Designing a minibinder for UDP-N-acetylmuramate--L-alanine ligase

How can a small protein cover oily side chains, satisfy a strand's backbone and accommodate nearby charges all at once? This site on UDP-N-acetylmuramate--L-alanine ligase, a cell wall enzyme from Candidatus Oscillibacter excrementigallinarum, poses that problem. All structures and binding effects here come from computation, not experiment.

Target sequence: MAKELPYKRVVLAFQPHTYSRTAKLFDRFVEELKLADAAIVAEIYAARETNTIGISSGDLCKKVPGSVYCSNLEQVTDRLRAIAQPGDLVLTVGAGDIYRAGEALLKE

Starting binder, 76 residues: MEIYIVAWDADGPIQNITPEEAVRRIAKGRGSKELGDELMDLLRRFREAEEKGDDDKSDDALILFLDLLIKNATNN

A model of the two together, with the target as the first chain:
């Protein structure tokens, strides 16, 4: 092929960092999640914050049709294994252990 | 905060790639050095803000990077 093609799909596995930053950036996160062909949203990484706002990643998913909420890394891994396919660009974004779900794809 | 990118290659072994490699592949696929330069600049801004602990700049650079990267990663 004379030209390289872009990827066929983007799969985004996103873990928002802290409750306050997620609340502040809520609409912007929704827009980015909508751009992905498949969006997996892991529960907000609390760091040292208490969730006085009462926000969750489920709230993001309510605004992004087709997205999948995952409460833990095992659920993220299971979902990525179920949906990832040739031609995908898979992005794992987050400060916690979400990158380990990407490492699990490399194993098989 | 770190960005982790894992790409699945349709014709080869599954490979972990760096965000920089993903940028290079996308820019090459689009035939746009300018796109590649913009994406690399956003990634650099993100990493510098992370080093300084500047959460506002870090979040802004990350969102702009993802927006531009995802919009250009596929034909649709």
């Amino acid at each position: 092929m004379a030209k390289e093609l872009p990827y066929k799909r983007v799969v985004l596995a996103f873990q928002p960092h802290t409750y306050s930053r997620t609340a502040k950036l809520f609409d912007r996160f929704v827009e980015e999640l909508k751009l992905a062909d498949a969006a997996i949203v892991a529960e907000i990484y609390a760091a040292r914050e208490t969730n006085t706002i009462g926000i969750s990643s489920g709230d993001l998913c309510k605004k992004v049709p087709g997205s999948v909420y995952c409460s833990n890394l095992e659920q993220v891994t299971d979902r990525l294994r179920a949906i990832a396919q040739p031609g995908d660009l898979v992005l794992t974004v987050g400060a916690g252990d979400i990158y380990r779900a990407g490492e699990a794809l490399l194993k098989e | 905060m770190e960005i982790y990118i894992v790409a699945w290659d349709a014709d080869g072994p599954i490979q972990n790639i760096t965000p920089e490699e993903a940028v290079r592949r996308i820019a090459k696929g689009r035939g746009s050095k300018e796109l590649g330069d913009e994406l690399m600049d956003l990634l650099r801004r993100f990493r510098e803000a992370e080093e300084k602990g500047d959460d506002d700049k870090s979040d802004d650079a990350l969102i702009l990077f993802l927006d531009l990267l995802i919009k250009n990663a596929t034909n649709n």

The binder's first strand pairs with the target's strand around Val90 and Thr92, while its third helix lies across hydrophobic and charged side chains. Each step changes the template, the best design so far. Changed residues always belong to the binder.

What do R30Y and L69R do, when Arg30 grazes the target's Pro6 and Leu69 rests on its Leu91?

Prediction: The design scores far below the template, with no reliable pose to inspect. A charge beside the oily Leu91 may be costly, though either change could be responsible.

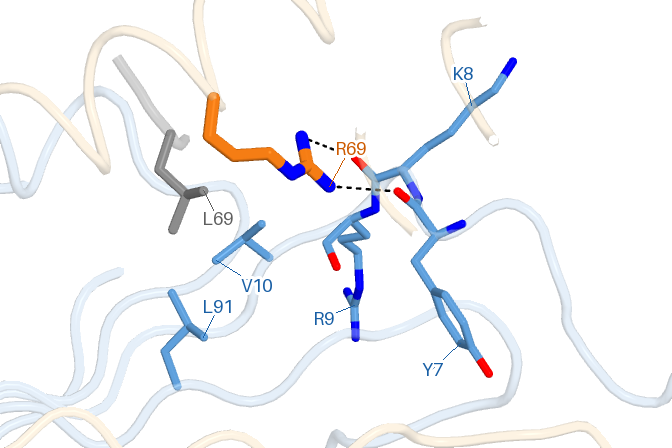
L69R near the target's Val10 and Leu91, with the old side chain gray, the new one orange and target residues blue. Each close-up shows one of several predicted models, with close polar atoms joined by dashes; the description keeps to bonds found in a majority of the models.

Ile63 sits against the target's Leu25, Arg28, Phe29 and Glu32, and Leu66 against its Val93. What follows from I63F and L66R?

Prediction: The score holds level. Phe63 keeps the same partners, and Arg66 adds a salt bridge to Glu32. Packing lost elsewhere may offset that gain.

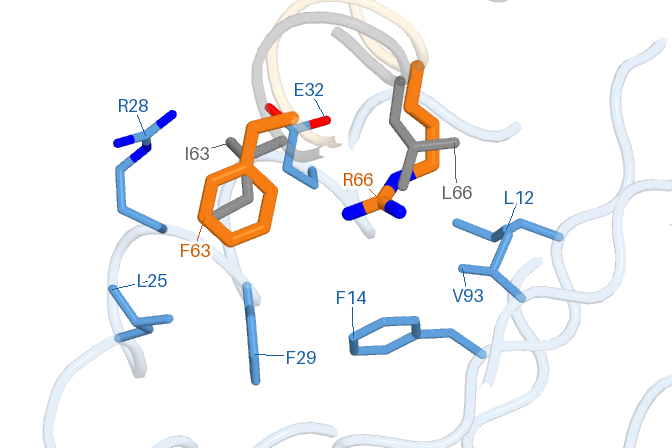
I63F and L66R with the target's Leu25, Phe29, Glu32 and Val93.

How about I14D, R30N and D56G? Ile14 touches the target's Leu106, Arg30 brushes its Pro6, and Asp56 forms a salt bridge with its Lys24.

Prediction: The modelled interaction is about as strong as before. Asp14 and Gly56 have no stable partners and Asn30 only skims the target's Leu5, suggesting that the lost contacts are dispensable.

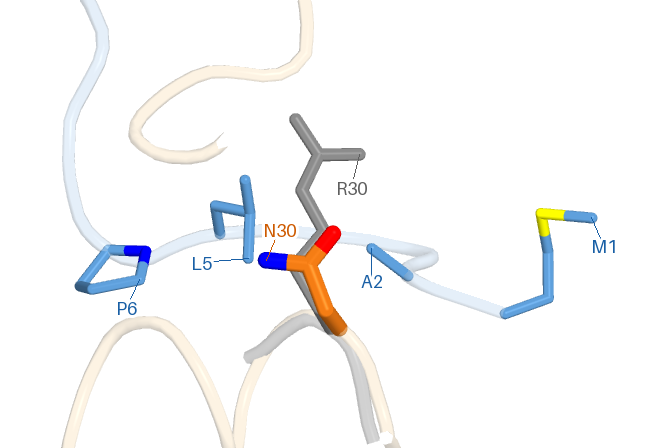
R30N beside the target's Leu5 and Pro6.

Ala10 skims the target's Pro86 and Gly87, Ile26 leans on its Tyr7, and Ile63 covers its Leu25 and Phe29. Where do A10E, I26R and I63T lead?

Prediction: The modelled interaction gets much weaker. Thr63 hydrogen-bonds to the target's Arg28 but leaves Leu25. Arg26 still meets Tyr7, and Glu10 hardly engages. Replacing two hydrophobic isoleucines with polar residues is a plausible cause.

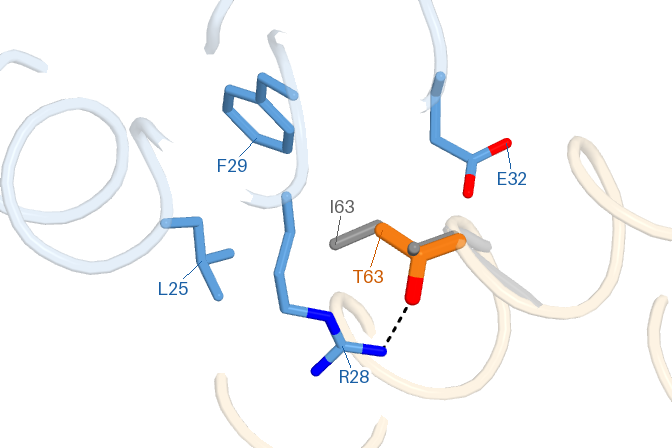
I63T among the target's Leu25, Arg28, Phe29 and Glu32.

What happens with E2D and N75T, given that Glu2 barely reaches the target's Gly94 and Ala95, while Asn75 rests on its Pro6?

Prediction: Little difference. Asp2 stays peripheral and Thr75 only grazes the target's Tyr7, so neither position seems to bear much load. The starting design remains the template.

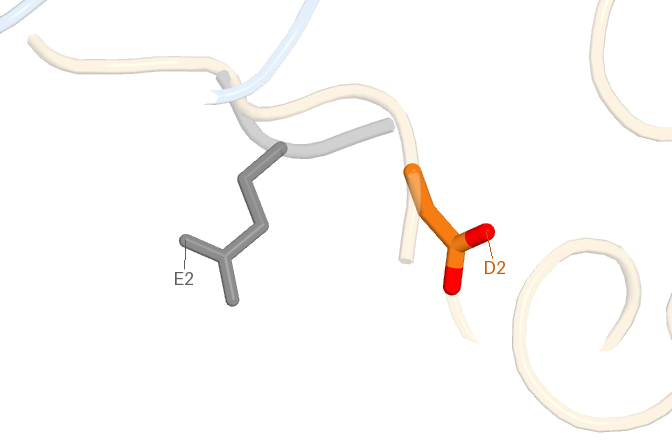
E2D, with the old binder overlaid on the new pose and no target residue close enough to draw.

Glu2 is near the target's Gly94, Tyr4 hydrogen-bonds with its Thr92 and packs against Tyr99, and Arg25 lies on its Tyr7. How do E2R, Y4H and R25Q fare?

Prediction: This design scores above the template and replaces it, carrying all three changes forward. His4 pairs backbones with Gly94 instead of Thr92 and still touches Tyr99. Gln25 keeps Tyr7, and Arg2 makes little contact. The shifted pairing may help, but no single change can be credited.

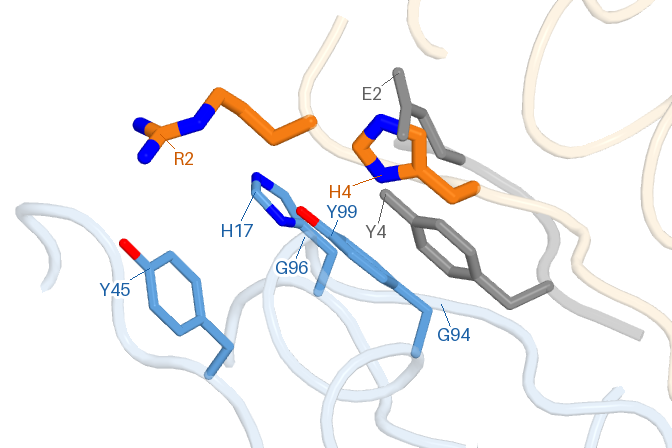
Y4H and E2R near the target's Gly94 and Tyr99, with the old binder overlaid on the new pose.

What comes of I17R, Q25M and L64F? Ile17 skirts the target's Tyr7 and Leu89, Gln25 packs against that Tyr7, and Leu64 grazes the target's Arg28.

Prediction: The result matches the template. Met25 moves to the target's Pro6, while Arg17 and Phe64 stay marginal, probably too far out to matter.

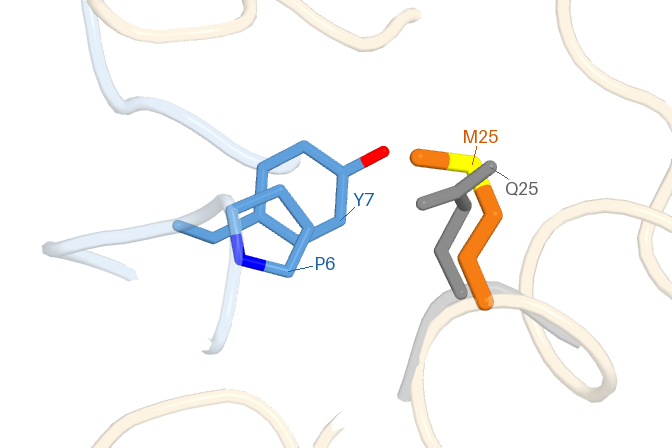
Q25M beside the target's Pro6 and Tyr7.

With Arg2 loosely beside the target's Gly94 and Leu66 on its Val93, what do R2Q and L66F bring?

Prediction: The score stays roughly even. Gln2 pairs backbones with Gly94, and Phe66 also reaches the target's Glu32 and Leu91. The binder's Leu69 loses Leu91, so the ring may merely redistribute packing.

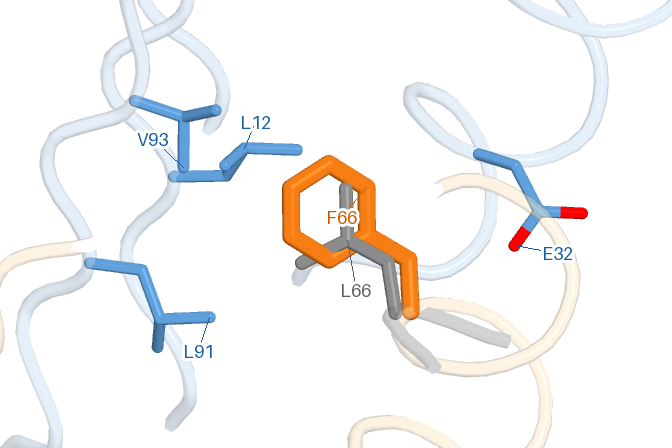
L66F with the target's Leu12, Glu32, Leu91 and Val93.

Asp59 forms a salt bridge with the target's Arg21, and both it and Ile63 touch the target's Leu25. What is the effect of D59E and I63Q?

Prediction: The modelled interaction gets weaker. Glu59 keeps the bridge but approaches the like charge of the target's Glu32. Gln63 gives up its packing for a hydrogen bond to the target's Arg28. As with threonine, polarity here seems a poor trade, though repulsion may contribute.

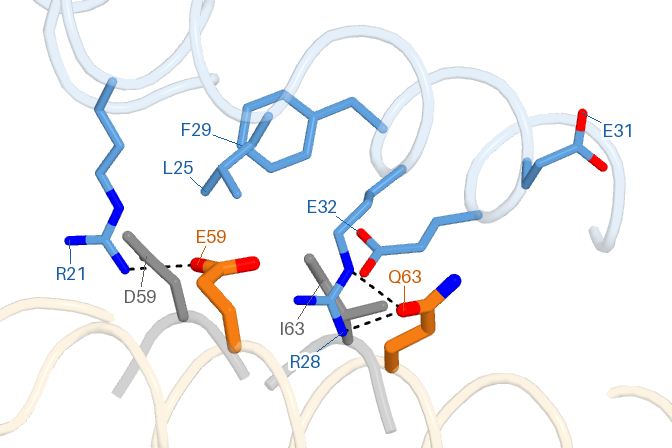
D59E and I63Q among the target's Arg21, Leu25, Arg28, Phe29 and Glu32.

What about R2I, I3T and L69R? Arg2 grazes the target's Gly94, Ile3 packs against that glycine and the target's His17, and Leu69 covers its Leu91.

Prediction: The design falls far below the template. The pose shifts, and all three new residues make only faint contact. This second loss involving Arg69 suggests that Leu91 needs a nonpolar neighbour, although the strand changes may also hurt.

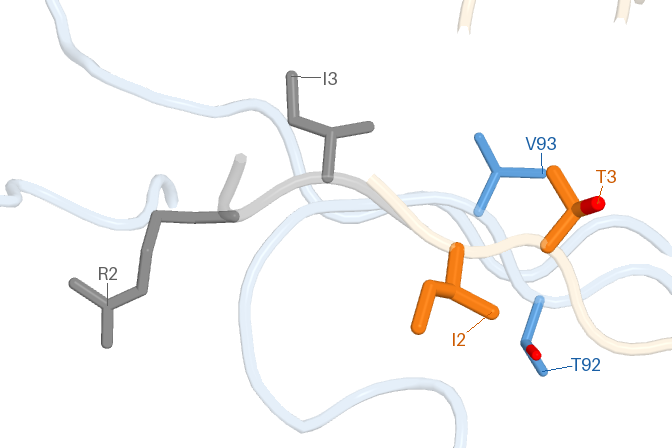
I3T and R2I near the target's Thr92 and Val93, with the old binder overlaid on the new pose.

Asp56 pairs with the target's Lys24, and Thr74 lies along its Tyr7, Lys8 and Arg9. How does the design respond to D56N and T74S?

Prediction: It scores about the same. Asn56 hydrogen-bonds to Lys24 and Ser74 retains only Lys8, so neither the charge nor the methyl group appears essential.

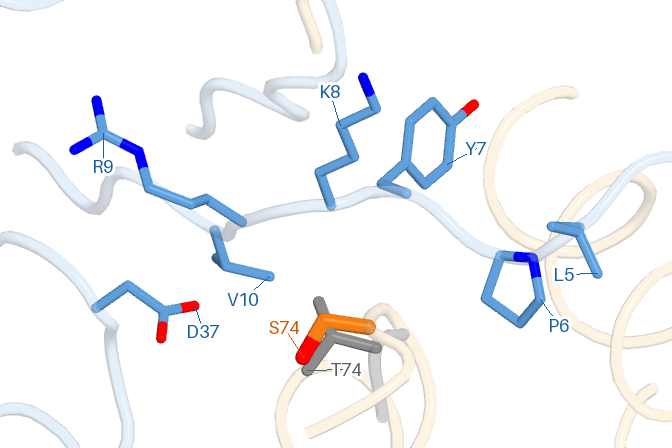
T74S beside the target's Tyr7, Lys8 and Arg9.

Where do I26K and N72S take it, when Ile26 rests on the target's Tyr7 and Asn72 hardly reaches its Leu5?

Prediction: The modelled interaction becomes much weaker. Lys26 still touches Tyr7, Ser72 has no lasting partner, and the binder's Leu66 and Thr74 lose packing. As with Arg26, a charge may disturb how the first helix sits, though these contacts do not establish that.

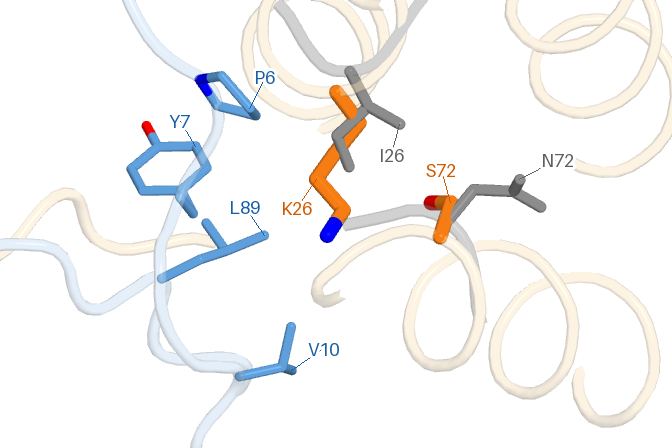
I26K and N72S near the target's Pro6, Tyr7, Val10 and Leu89.

Ile3 contacts the target's His17 and Gly94, Ile5 skims its Thr92 and Val93, and Asp56 bridges to its Lys24. What results from I3N, I5Q and D56A?

Prediction: The design scores below the template. Asn3 and Gln5 hydrogen-bond to the target's Gly96 and Thr92 respectively, both touching its Tyr99, while Ala56 loses the bridge. Since glycine was tolerated at 56, the more polar strand is the likelier cause.

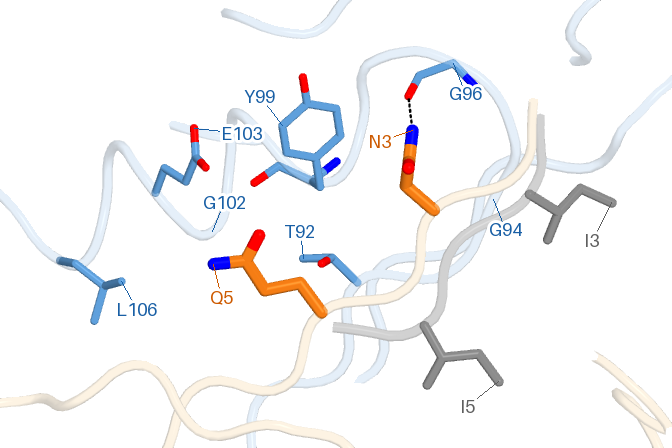
I3N and I5Q near the target's Thr92, Gly96 and Tyr99, with the old binder overlaid on the new pose.

What do V6A and G31D do? Val6 now pairs backbones with the target's Thr92 and touches its Tyr99, while Gly31 brushes its Lys3.

Prediction: The score hardly moves. Ala6 loses Tyr99 but keeps the pairing, which may be what matters here. Asp31 remains at the fringe.

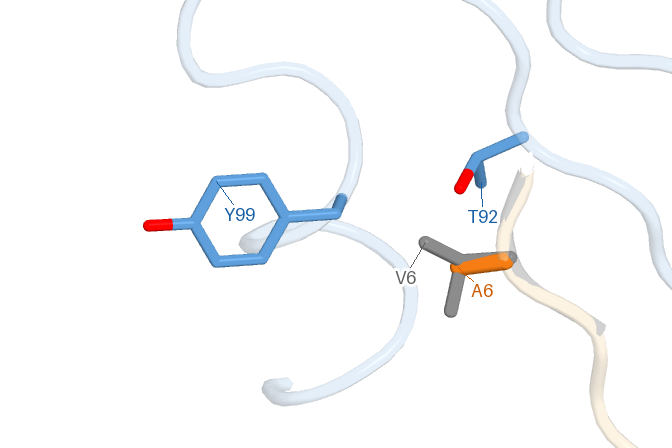
V6A with the target's Thr92 and Tyr99.

Asp9 lies loosely by the target's Tyr7 and Asp88, and Ile70 packs against its Val10 and Leu35. How do D9P and I70M turn out?

Prediction: The modelled interaction gets stronger, and both changes enter the template. Pro9 settles on Tyr7. Met70 keeps the old partners and adds the target's Leu12, Glu32, Ala36 and Leu91. Its flexible chain probably fills this hollow better, though removing an acid near Asp88 could also help.

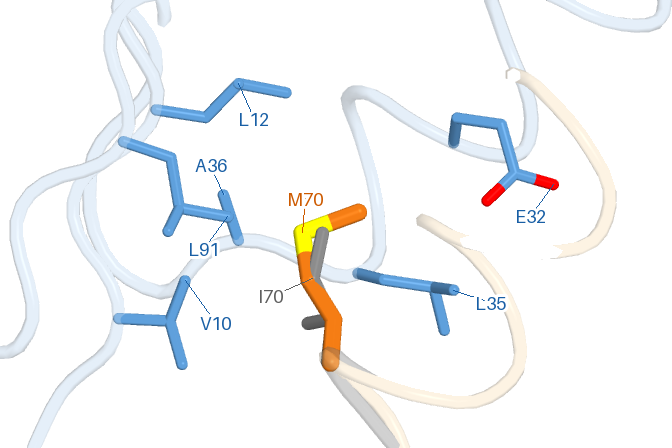
I70M among the target's Val10, Leu12, Glu32, Leu35, Ala36 and Leu91.

With Arg30 on the target's Leu5 and Lys71 on its Leu35, what follows from R30Y and K71Y?

Prediction: The design is level with the template. Tyr30 keeps Leu5 and hydrogen-bonds to the target's Lys3, while Tyr71 mostly leaves Leu35. Tolerance of Tyr30 here points toward L69R as the problem in the first step.

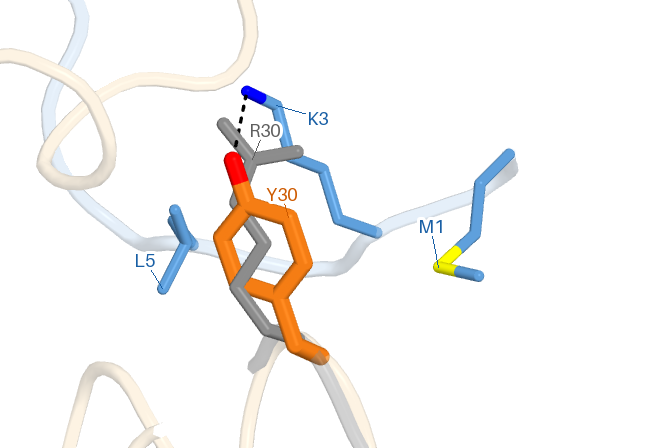
R30Y beside the target's Lys3 and Leu5.

Ala10 grazes the target's Lys8, Asp67 hydrogen-bonds with its Glu32 despite their like charges, and Leu69 sits on its Leu91. What do A10E, D67N and L69M bring?

Prediction: There is no clear difference. Glu10 forms a salt bridge with Lys8, and Asn67 bonds to Glu32 without the repulsion. Met69 loosens from Leu91, perhaps cancelling these gains.

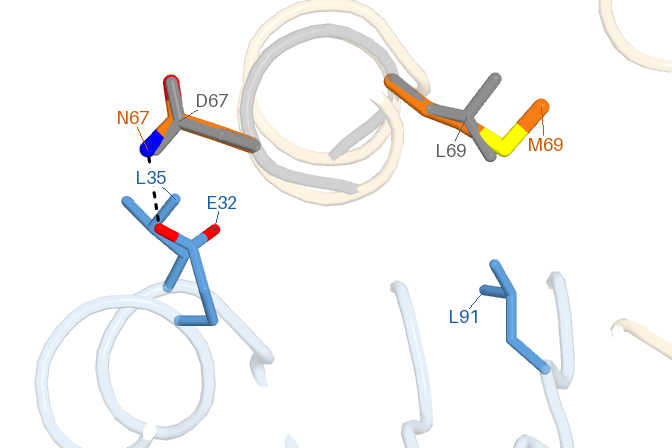
D67N and L69M with the target's Glu32, Leu35 and Leu91.

How do I3N, I14W and A73G fare? Ile3 now skims the target's Thr92 and Val93, Ile14 packs against its Leu105 and Leu106, and Ala73 brushes its Tyr7 and Val10.

Prediction: The design scores far below the template. Trp14 adds the target's Ala84 and Val90, while Asn3 and Gly73 hardly engage. The binder's Leu66, Asp67 and Met70 each lose a contact. The bulky ring, polar strand or flexible glycine could be unseating the third helix.

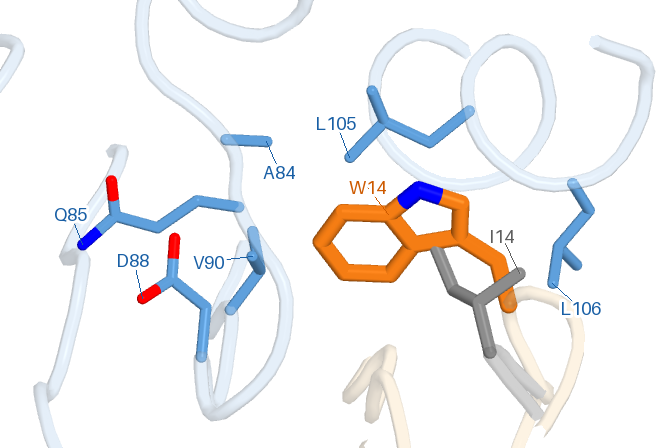
I14W among the target's Ala84, Val90, Leu105 and Leu106.

The best design carries E2R, Y4H, D9P, R25Q and I70M. It scores far above the start, and its interface is predicted with confidence.

Final binder: MRIHIVAWPADGPIQNITPEEAVRQIAKGRGSKELGDELMDLLRRFREAEEKGDDDKSDDALILFLDLLMKNATNN

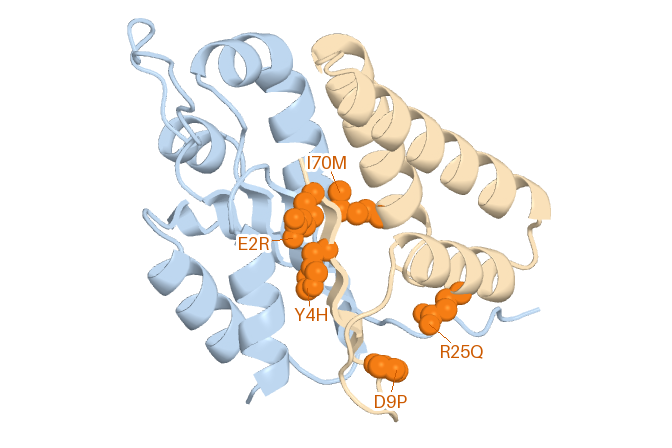
The final complex, with the target pale blue, the binder pale orange and side chains that differ from the start as orange spheres.

The predictions favor a binder strand whose positions 2, 4 and 6 pair backbones with the target's Gly94, Thr92 and Val90, beside a helix with a hydrophobic face. That face does best with isoleucine or phenylalanine at 63, over the target's Leu25 and Phe29, and leucine or methionine at 69, by its Leu91. Methionine at 70, reaching between the target's Val10, Leu12 and Leu35, is favored together with proline at 9, on its Tyr7.

The binder's Asp55, Asp59 and Asp60 complement the target's Arg21 and Arg28, although their charges were never removed as a test. The acid at 56 appears optional. The predictions argue against arginine at 69, positive charge at 26, and polar replacements at 3 or 63, each seen only alongside other changes. On this target, extra hydrogen bonds do not seem to repay the loss of hydrophobic side chains at those positions.